Mutating a nanobody against the ACT domain of homoserine dehydrogenase

The target is the ACT domain of Methylobacillus glycogenes homoserine dehydrogenase: YLRLRAVDKPGVLADVTRILGDRQISIDAMIQKEPQEGEDQADIIILTHVTVEKNMDDAIAAIEALPAISGKVTRLRM

The starting nanobody, numbered sequentially along its chain, is: QVQLQESGGGLVQAGGSLRLSCAASGSISDDDVVGWYRQAPGKQREFVAISWSGLESYAGSVKGRFTISRDNAKNTVYLQMNSLEPEDTAVYYCNVWIDERPYWGQGTQVTVSA

Computed backbone of the complex, before any changes:
């Protein structure tokens, strides 16, 4: 379970999913909440399949390095 | 501390329907992520459905057959299961995220016979 804020523009989700896919992390579900009026950032929830913790840590670091990602990625363990 | 109680499971013939309920002891809002998961014997727990902020997502294996819903006034999450198949046999768990903390029910058994 990952929660993040990102700039609401094309290609951002593609970058996130590519980072997860490159590290063999399957996505079970993804929901993007539309930004509030006047905001250009969206809240995103990604439910991931069971994975090796090191691969998730590496993926989080890469996602946080994306220019469109605001702040840190919150990881919530199920 | 929130407690979740699933109900509505049981034995049903293939092609049948069941509706699962998950009653929460605390308030649930649209910003709280709710979901259903299942675990068959000898398998890892798998995702079934999730709902957040009026949006829904389903596992491919249940899409078109299962519907997640909620009634926030009753603090209850539902899973409507239609066109049940023997492969749907599992213990079904509800999950709610409140204040970034996960809460789980104890599960309800669903058994689908041929």
């Amino acid at each position: 379970y990952l929660r993040l804020r990102a700039v609401d523009k094309p290609g951002v989700l593609a970058d996130v999913t590519r980072i997860l896919g490159d590290r063999q992390i399957s996505i079970d579900a993804m929901i993007q909440k539309e930004p509030q009026e006047g905001e250009d950032q969206a809240d995103i929830i990604i439910l991931t399949h069971v994975t090796v913790e090191k691969n998730m840590d590496d993926a989080i670091a890469a996602i946080e390095a994306l220019p469109a990602i605001s702040g840190k990625v919150t990881r919530l363990r199920m | 501390q929130v407690q979740l109680q699933e109900s509505g499971g049981g034995l049903v013939q293939a092609g049948g329907s069941l509706r699962l309920s998950c009653a929460a002891s605390g308030s649930i809002s649209d910003d709280d992520v709710v979901g259903w998961y299942r675990q068959a014997p000898g398998k890892q727990r798998e995702f079934v459905a999730i709902s957040w902020s009026g949006l829904e997502s389903y596992a491919g294996s249940v899409k078109g057959r299962f519907t997640i819903s909620r009634d926030n006034a009753k603090n209850t999450v539902y899973l409507q299961m239609n066109s049940l198949e023997p492969e749907d046999t599992a213990v079904y768990y509800c999950n709610v995220w409140i204040d970034e903390r996960p809460y789980w029910g104890q599960g309800t058994q669903v058994t689908v016979s041929a």

All structures and outcomes here are computed predictions about the interface, not measurements.

What happens when the nanobody receives D31L in CDR1, L55F in CDR2 and E100D in CDR3? The starting parent has no reliable pose, so its contacts are unknown. The predicted effect is negative. This design also lacks a dependable pose, leaving no contacts to explain the decline.

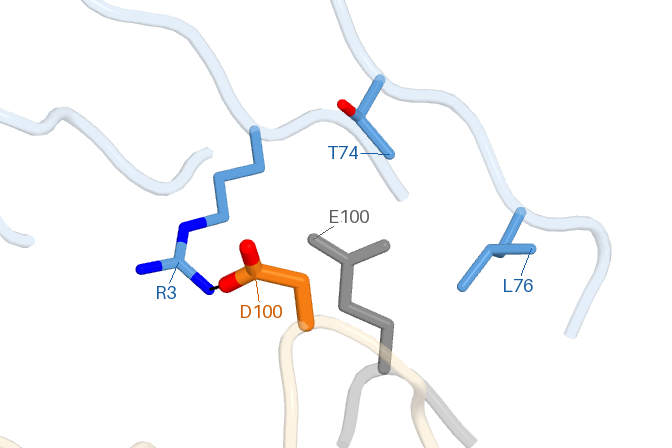
E100D near target R3, T74 and L76, with the old side chain gray, the new one orange and target residues blue. Dashes in these pictures mark polar contacts in a single prediction; the description keeps to bonds found in a majority of the models.

How does S57D, which adds a negative charge to CDR2, fare in the same parent? It is predicted to be neutral and is not kept. D57 does rest against target A29 and hydrogen-bond to the backbone of target M30, but this alone brings no clear advantage.

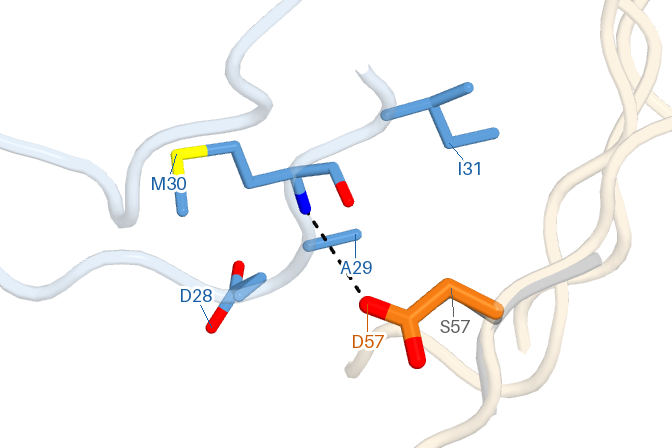
S57D beside target D28, A29, M30 and I31.

What if that serine becomes hydrophobic instead, through S57L? The mutation is predicted to be deleterious, and no reliable pose emerges. Leucine's side chain cannot hydrogen-bond, which may be why it does worse than serine or aspartate.

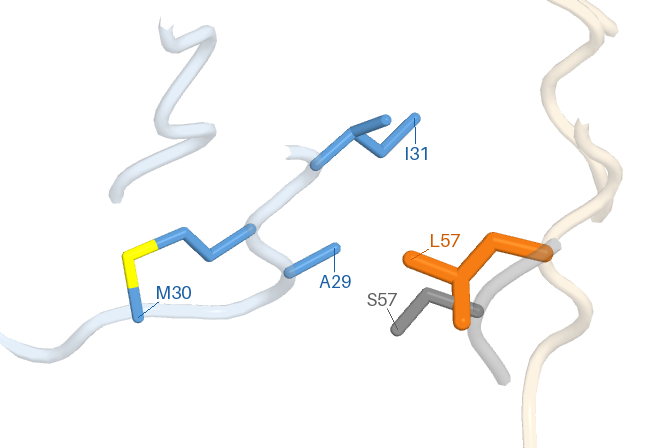
S57L beside target A29, M30 and I31.

Does removing a CDR2 side chain with S51G matter? The predicted effect is neutral, so the parent stays. G51 makes no consistent contact with the target.

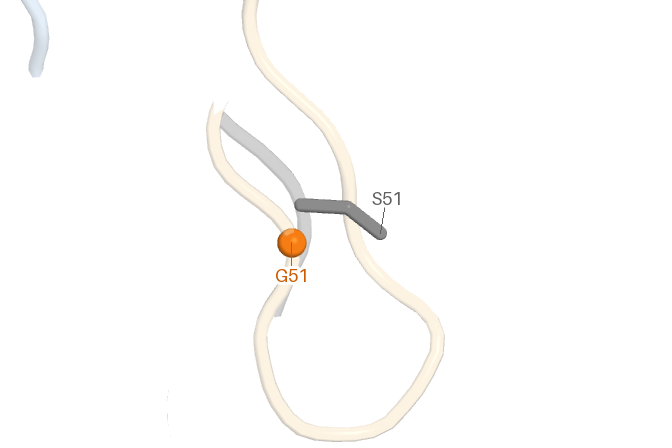
S51G, with no target residue near enough to draw.

What follows from V33L, W52I and P102E, one mutation in each CDR? Together they are predicted to be deleterious. Neither parent nor design can be placed with confidence, so the cause remains open.

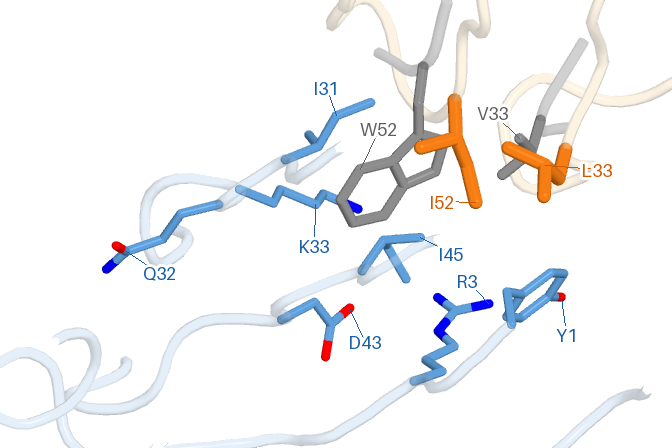
W52I and V33L near target Y1, R3, I31, K33 and I45.

How about V33G in CDR1 with two larger CDR2 residues, S53N and L55Y? The predicted effect is negative. The pose is again too uncertain to supply a reason.

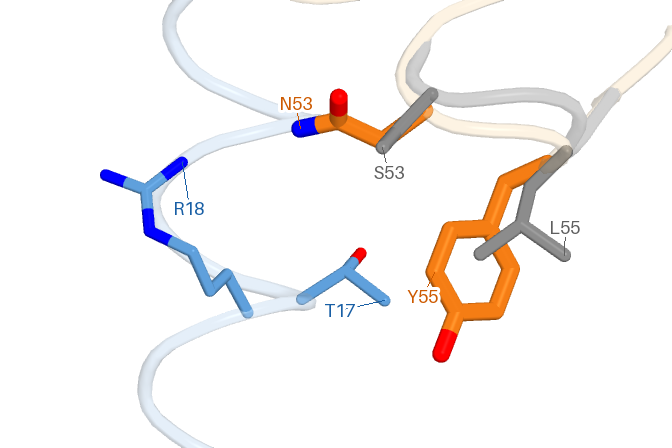
L55Y and S53N near target T17 and R18, with the parent laid onto the new pose.

What does removing a CDR3 charge with E100Q do? It is predicted to be neutral. The placement stays unresolved, and the starting sequence remains the parent.

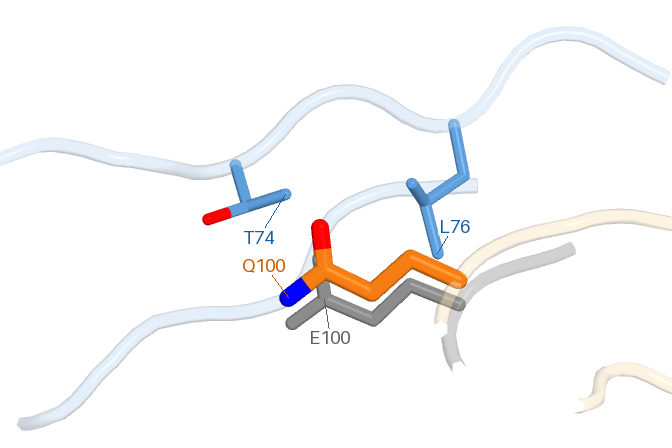
E100Q near target T74 and L76.

What happens when S57D is combined with W52Y and P102L, still in a parent whose contacts are unknown? The combination is predicted to be beneficial and becomes the parent. Y52 hydrogen-bonds to target R3 and D43 and also lies against target I31, K33 and I45. D57 again meets target A29 and the M30 backbone, while L102 contacts target Y1 and M78. Since S57D alone is neutral, the gain probably needs tyrosine's hydroxyl, leucine's nonpolar surface or both.

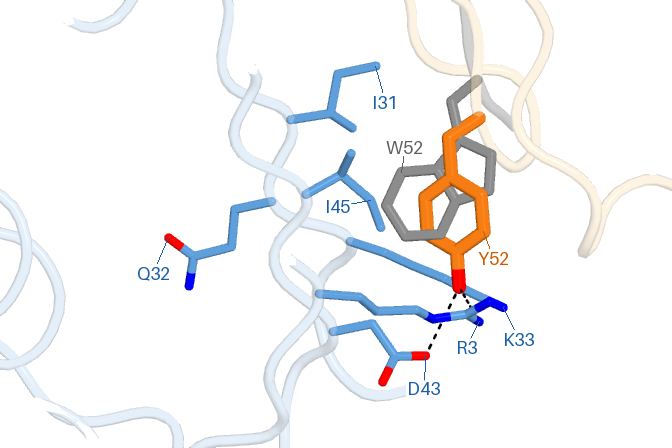
W52Y among target R3, I31, K33, D43 and I45.

How does this parent respond to V33K, L55Y and D57M? Its V33 touches target Y1 and I45, L55 lies against target I31 and K33, and D57 bonds to the target's M30 backbone. The predicted effect is strongly negative, and the pose becomes unreliable. Placing a charge against nonpolar residues and removing a hydrogen-bond acceptor are plausible causes, though neither is isolated.

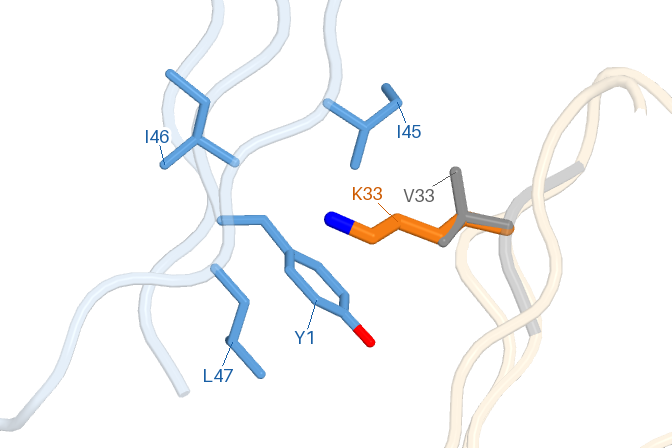
V33K near target Y1, I45, I46 and L47, with the design laid onto the parent's pose.

Does it matter if E100D shortens a side chain that only grazes target T74 and L76? The mutation is predicted to be neutral and is set aside. D100 keeps the same charge and the same marginal contacts, which likely explains the result.

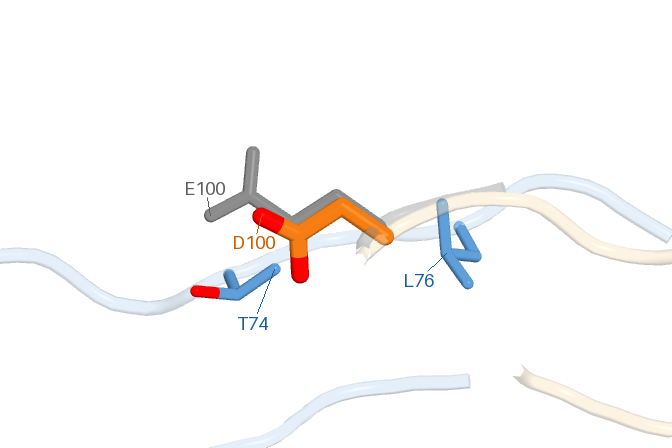
E100D near target T74 and L76.

What comes of W97I, which replaces a CDR3 tryptophan lying against target Y1, L2, R3, T74 and L76? It is predicted to be strongly beneficial and is carried forward. I97 retains only target Y1 and L76, and contacts shift elsewhere. Binder I50 reaches target L47, and binder E100 hydrogen-bonds to target T74. Meanwhile, binder V33 leaves target I45, and binder Y37 loses its hydrogen bond to target Y1 and its contact with target L47. The smaller side chain may let the surfaces settle together better, so a residue that touches widely need not fit well.

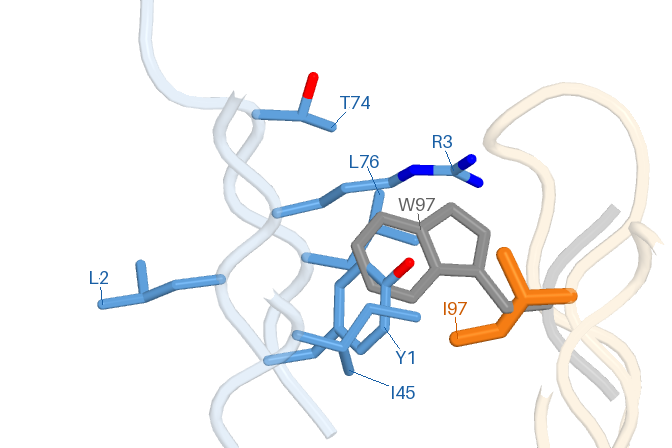
W97I among target Y1, L2, R3, T74 and L76.

What is the effect of L55W, E100Y and L102M? In the parent, L55 contacts target I31 and K33, E100 bonds to target T74, and L102 rests on target M78. The set is predicted to be strongly deleterious, and no trustworthy pose remains. The two new aromatic side chains may crowd the interface, but their effects cannot be separated.

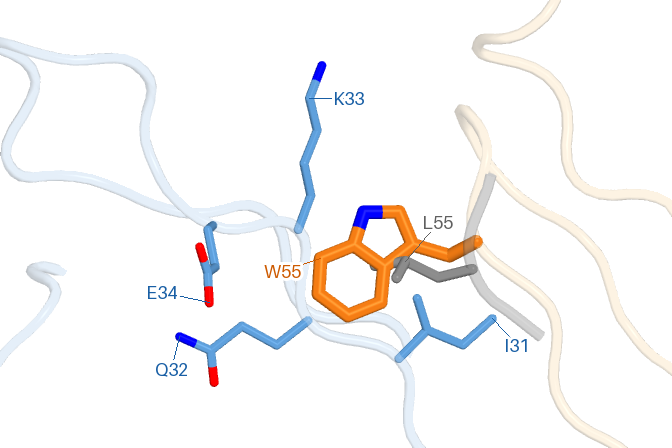
L55W near target I31, Q32, K33 and E34.

What does N95F do at a CDR3 position that just brushes target M78? Its predicted effect is positive, making this design the parent. F95 packs against target M78, and binder Y37 regains target L47. An aromatic ring probably suits methionine's nonpolar, polarizable side chain better than a short amide does.

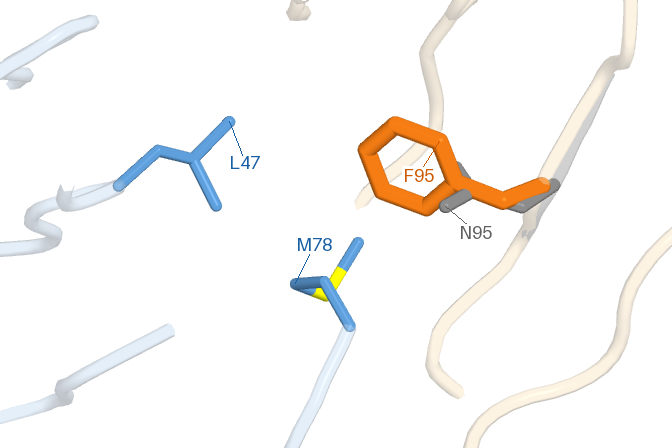
N95F beside target L47 and M78.

How do D31S, S53G and L102M fare together? The parent's D31 skims target R3 and K33, S53 hydrogen-bonds to target K33, and L102 contacts target M78. The mutations are predicted to be deleterious. S31 has no steady partner and G53 hardly reaches target K33, although M102 touches both target L76 and M78. Losing the serine's hydrogen bond may outweigh the added packing.

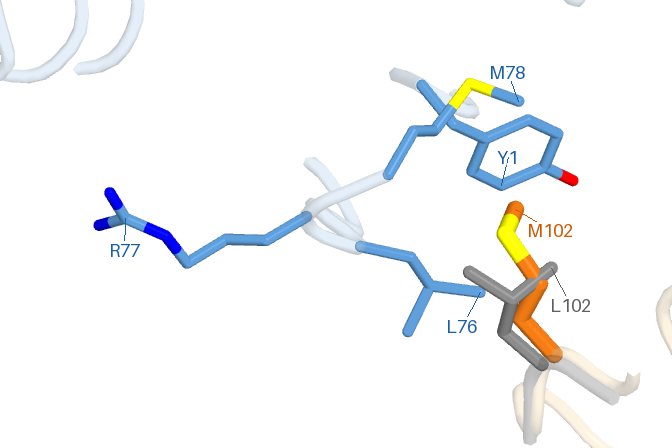
L102M near target Y1, L76, R77 and M78.

What about D31E, D57L and R101I? D31 lightly touches target R3 and K33, D57 engages target A29 and the M30 backbone, and R101 grazes target L76. The predicted effect is large and negative. E31 forms a salt bridge with target K33, L57 moves onto target I31, and I101 finds no lasting contact. The lost backbone hydrogen bond is a likely contributor, consistent with the other designs carrying nonpolar residues at binder position 57.

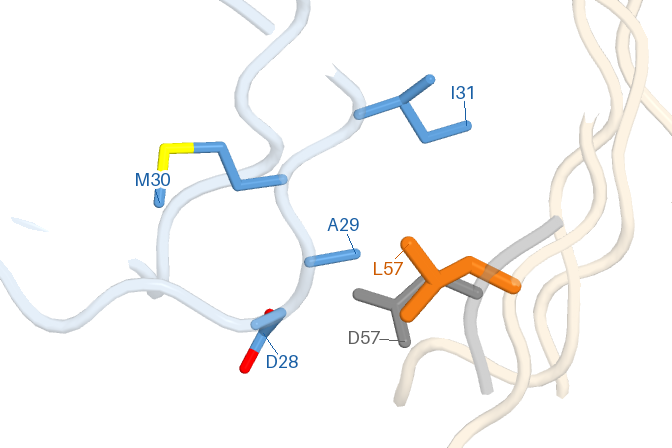
D57L beside target D28, A29, M30 and I31.

How does E100D behave now that E100 hydrogen-bonds to target T74? The predicted effect is again neutral, and the parent is unchanged. D100 still touches target T74 without the hydrogen bond, suggesting that this bond contributes little.

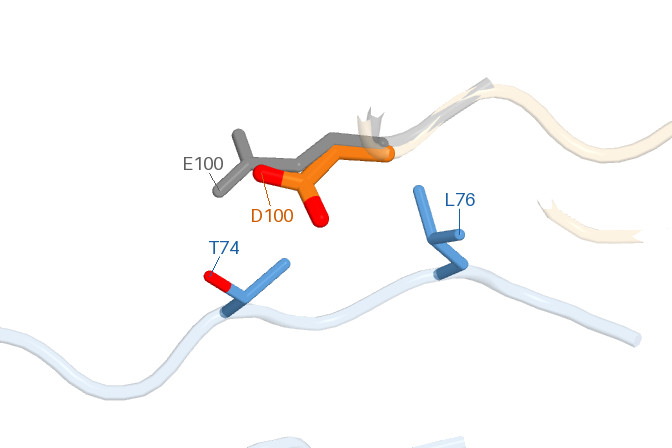
E100D beside target T74 and L76.

What if E100D comes with S51G and Y52A? E100 bonds to target T74, S51 brushes target I31, and Y52 hydrogen-bonds to target R3 and D43 while also contacting target I31, K33 and I45. The trio is predicted to be beneficial and gives the new parent. G51 and A52 make only faint contacts, and binder L55 loses target K33. However, D100 forms a salt bridge with target R3, and the backbone of binder D31 hydrogen-bonds to target K33. Removing the tyrosine ring may free target R3 to pair with the aspartate, which E100D alone does not achieve, though Y52A is never tested separately.

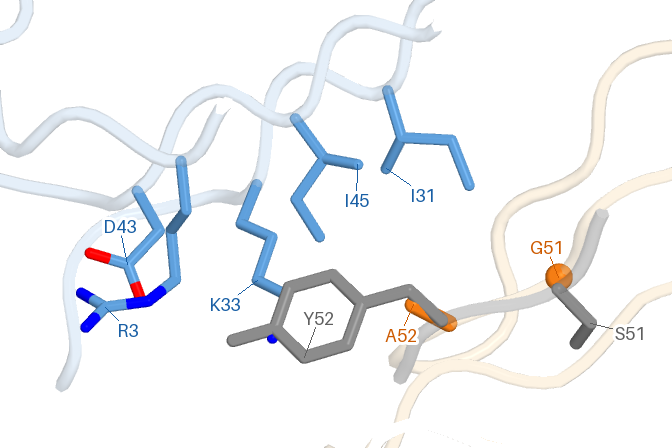
Y52A and S51G near target R3, I31, K33, D43 and I45.

What does G51R do where glycine scarcely reaches target I31? It is predicted to be neutral and is not adopted. R51 touches target I31 just as lightly, suggesting that its side chain lies mostly outside the interface.

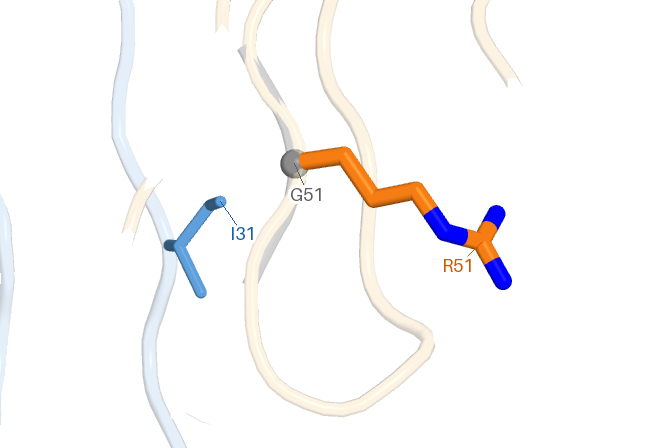
G51R near target I31.

The best design overall carries S51G, W52A, S57D, N95F, W97I, E100D and P102L, and has a confidently modelled interface predicted to be far better than the start: QVQLQESGGGLVQAGGSLRLSCAASGSISDDDVVGWYRQAPGKQREFVAIGASGLEDYAGSVKGRFTISRDNAKNTVYLQMNSLEPEDTAVYYCFVIIDDRLYWGQGTQVTVSA

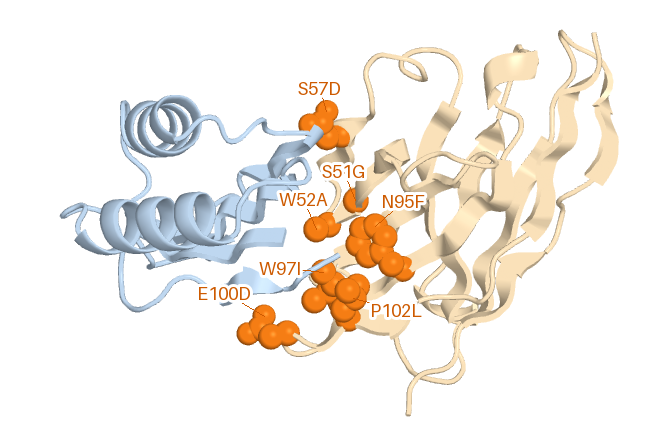
The final complex, with the target pale blue, the binder pale orange and side chains that differ from the start as orange spheres.

Against this target, the predictions favor well-fitted nonpolar side chains over the strands and around M78. Binder F95, L102, Y37 and W104 surround target M78, whose backbone bonds to binder R45. A compact I97 meets target Y1 and L76, with binder V33 also on Y1. Binder F47, I50 and L55 together cover target D28, A29, I31 and L47.

They also favor short polar partners: binder D57 for the target's M30 backbone, binder S53 and the D31 backbone for target K33, and binder D100, together with a small residue at 52, for target R3. Binder position 51 appears tolerant. The predictions argue against tryptophan at 97 and nonpolar residues at 57. Less certainly, because these mutations come only in groups, they disfavor replacing V33 or S53 and placing aromatic residues at 55.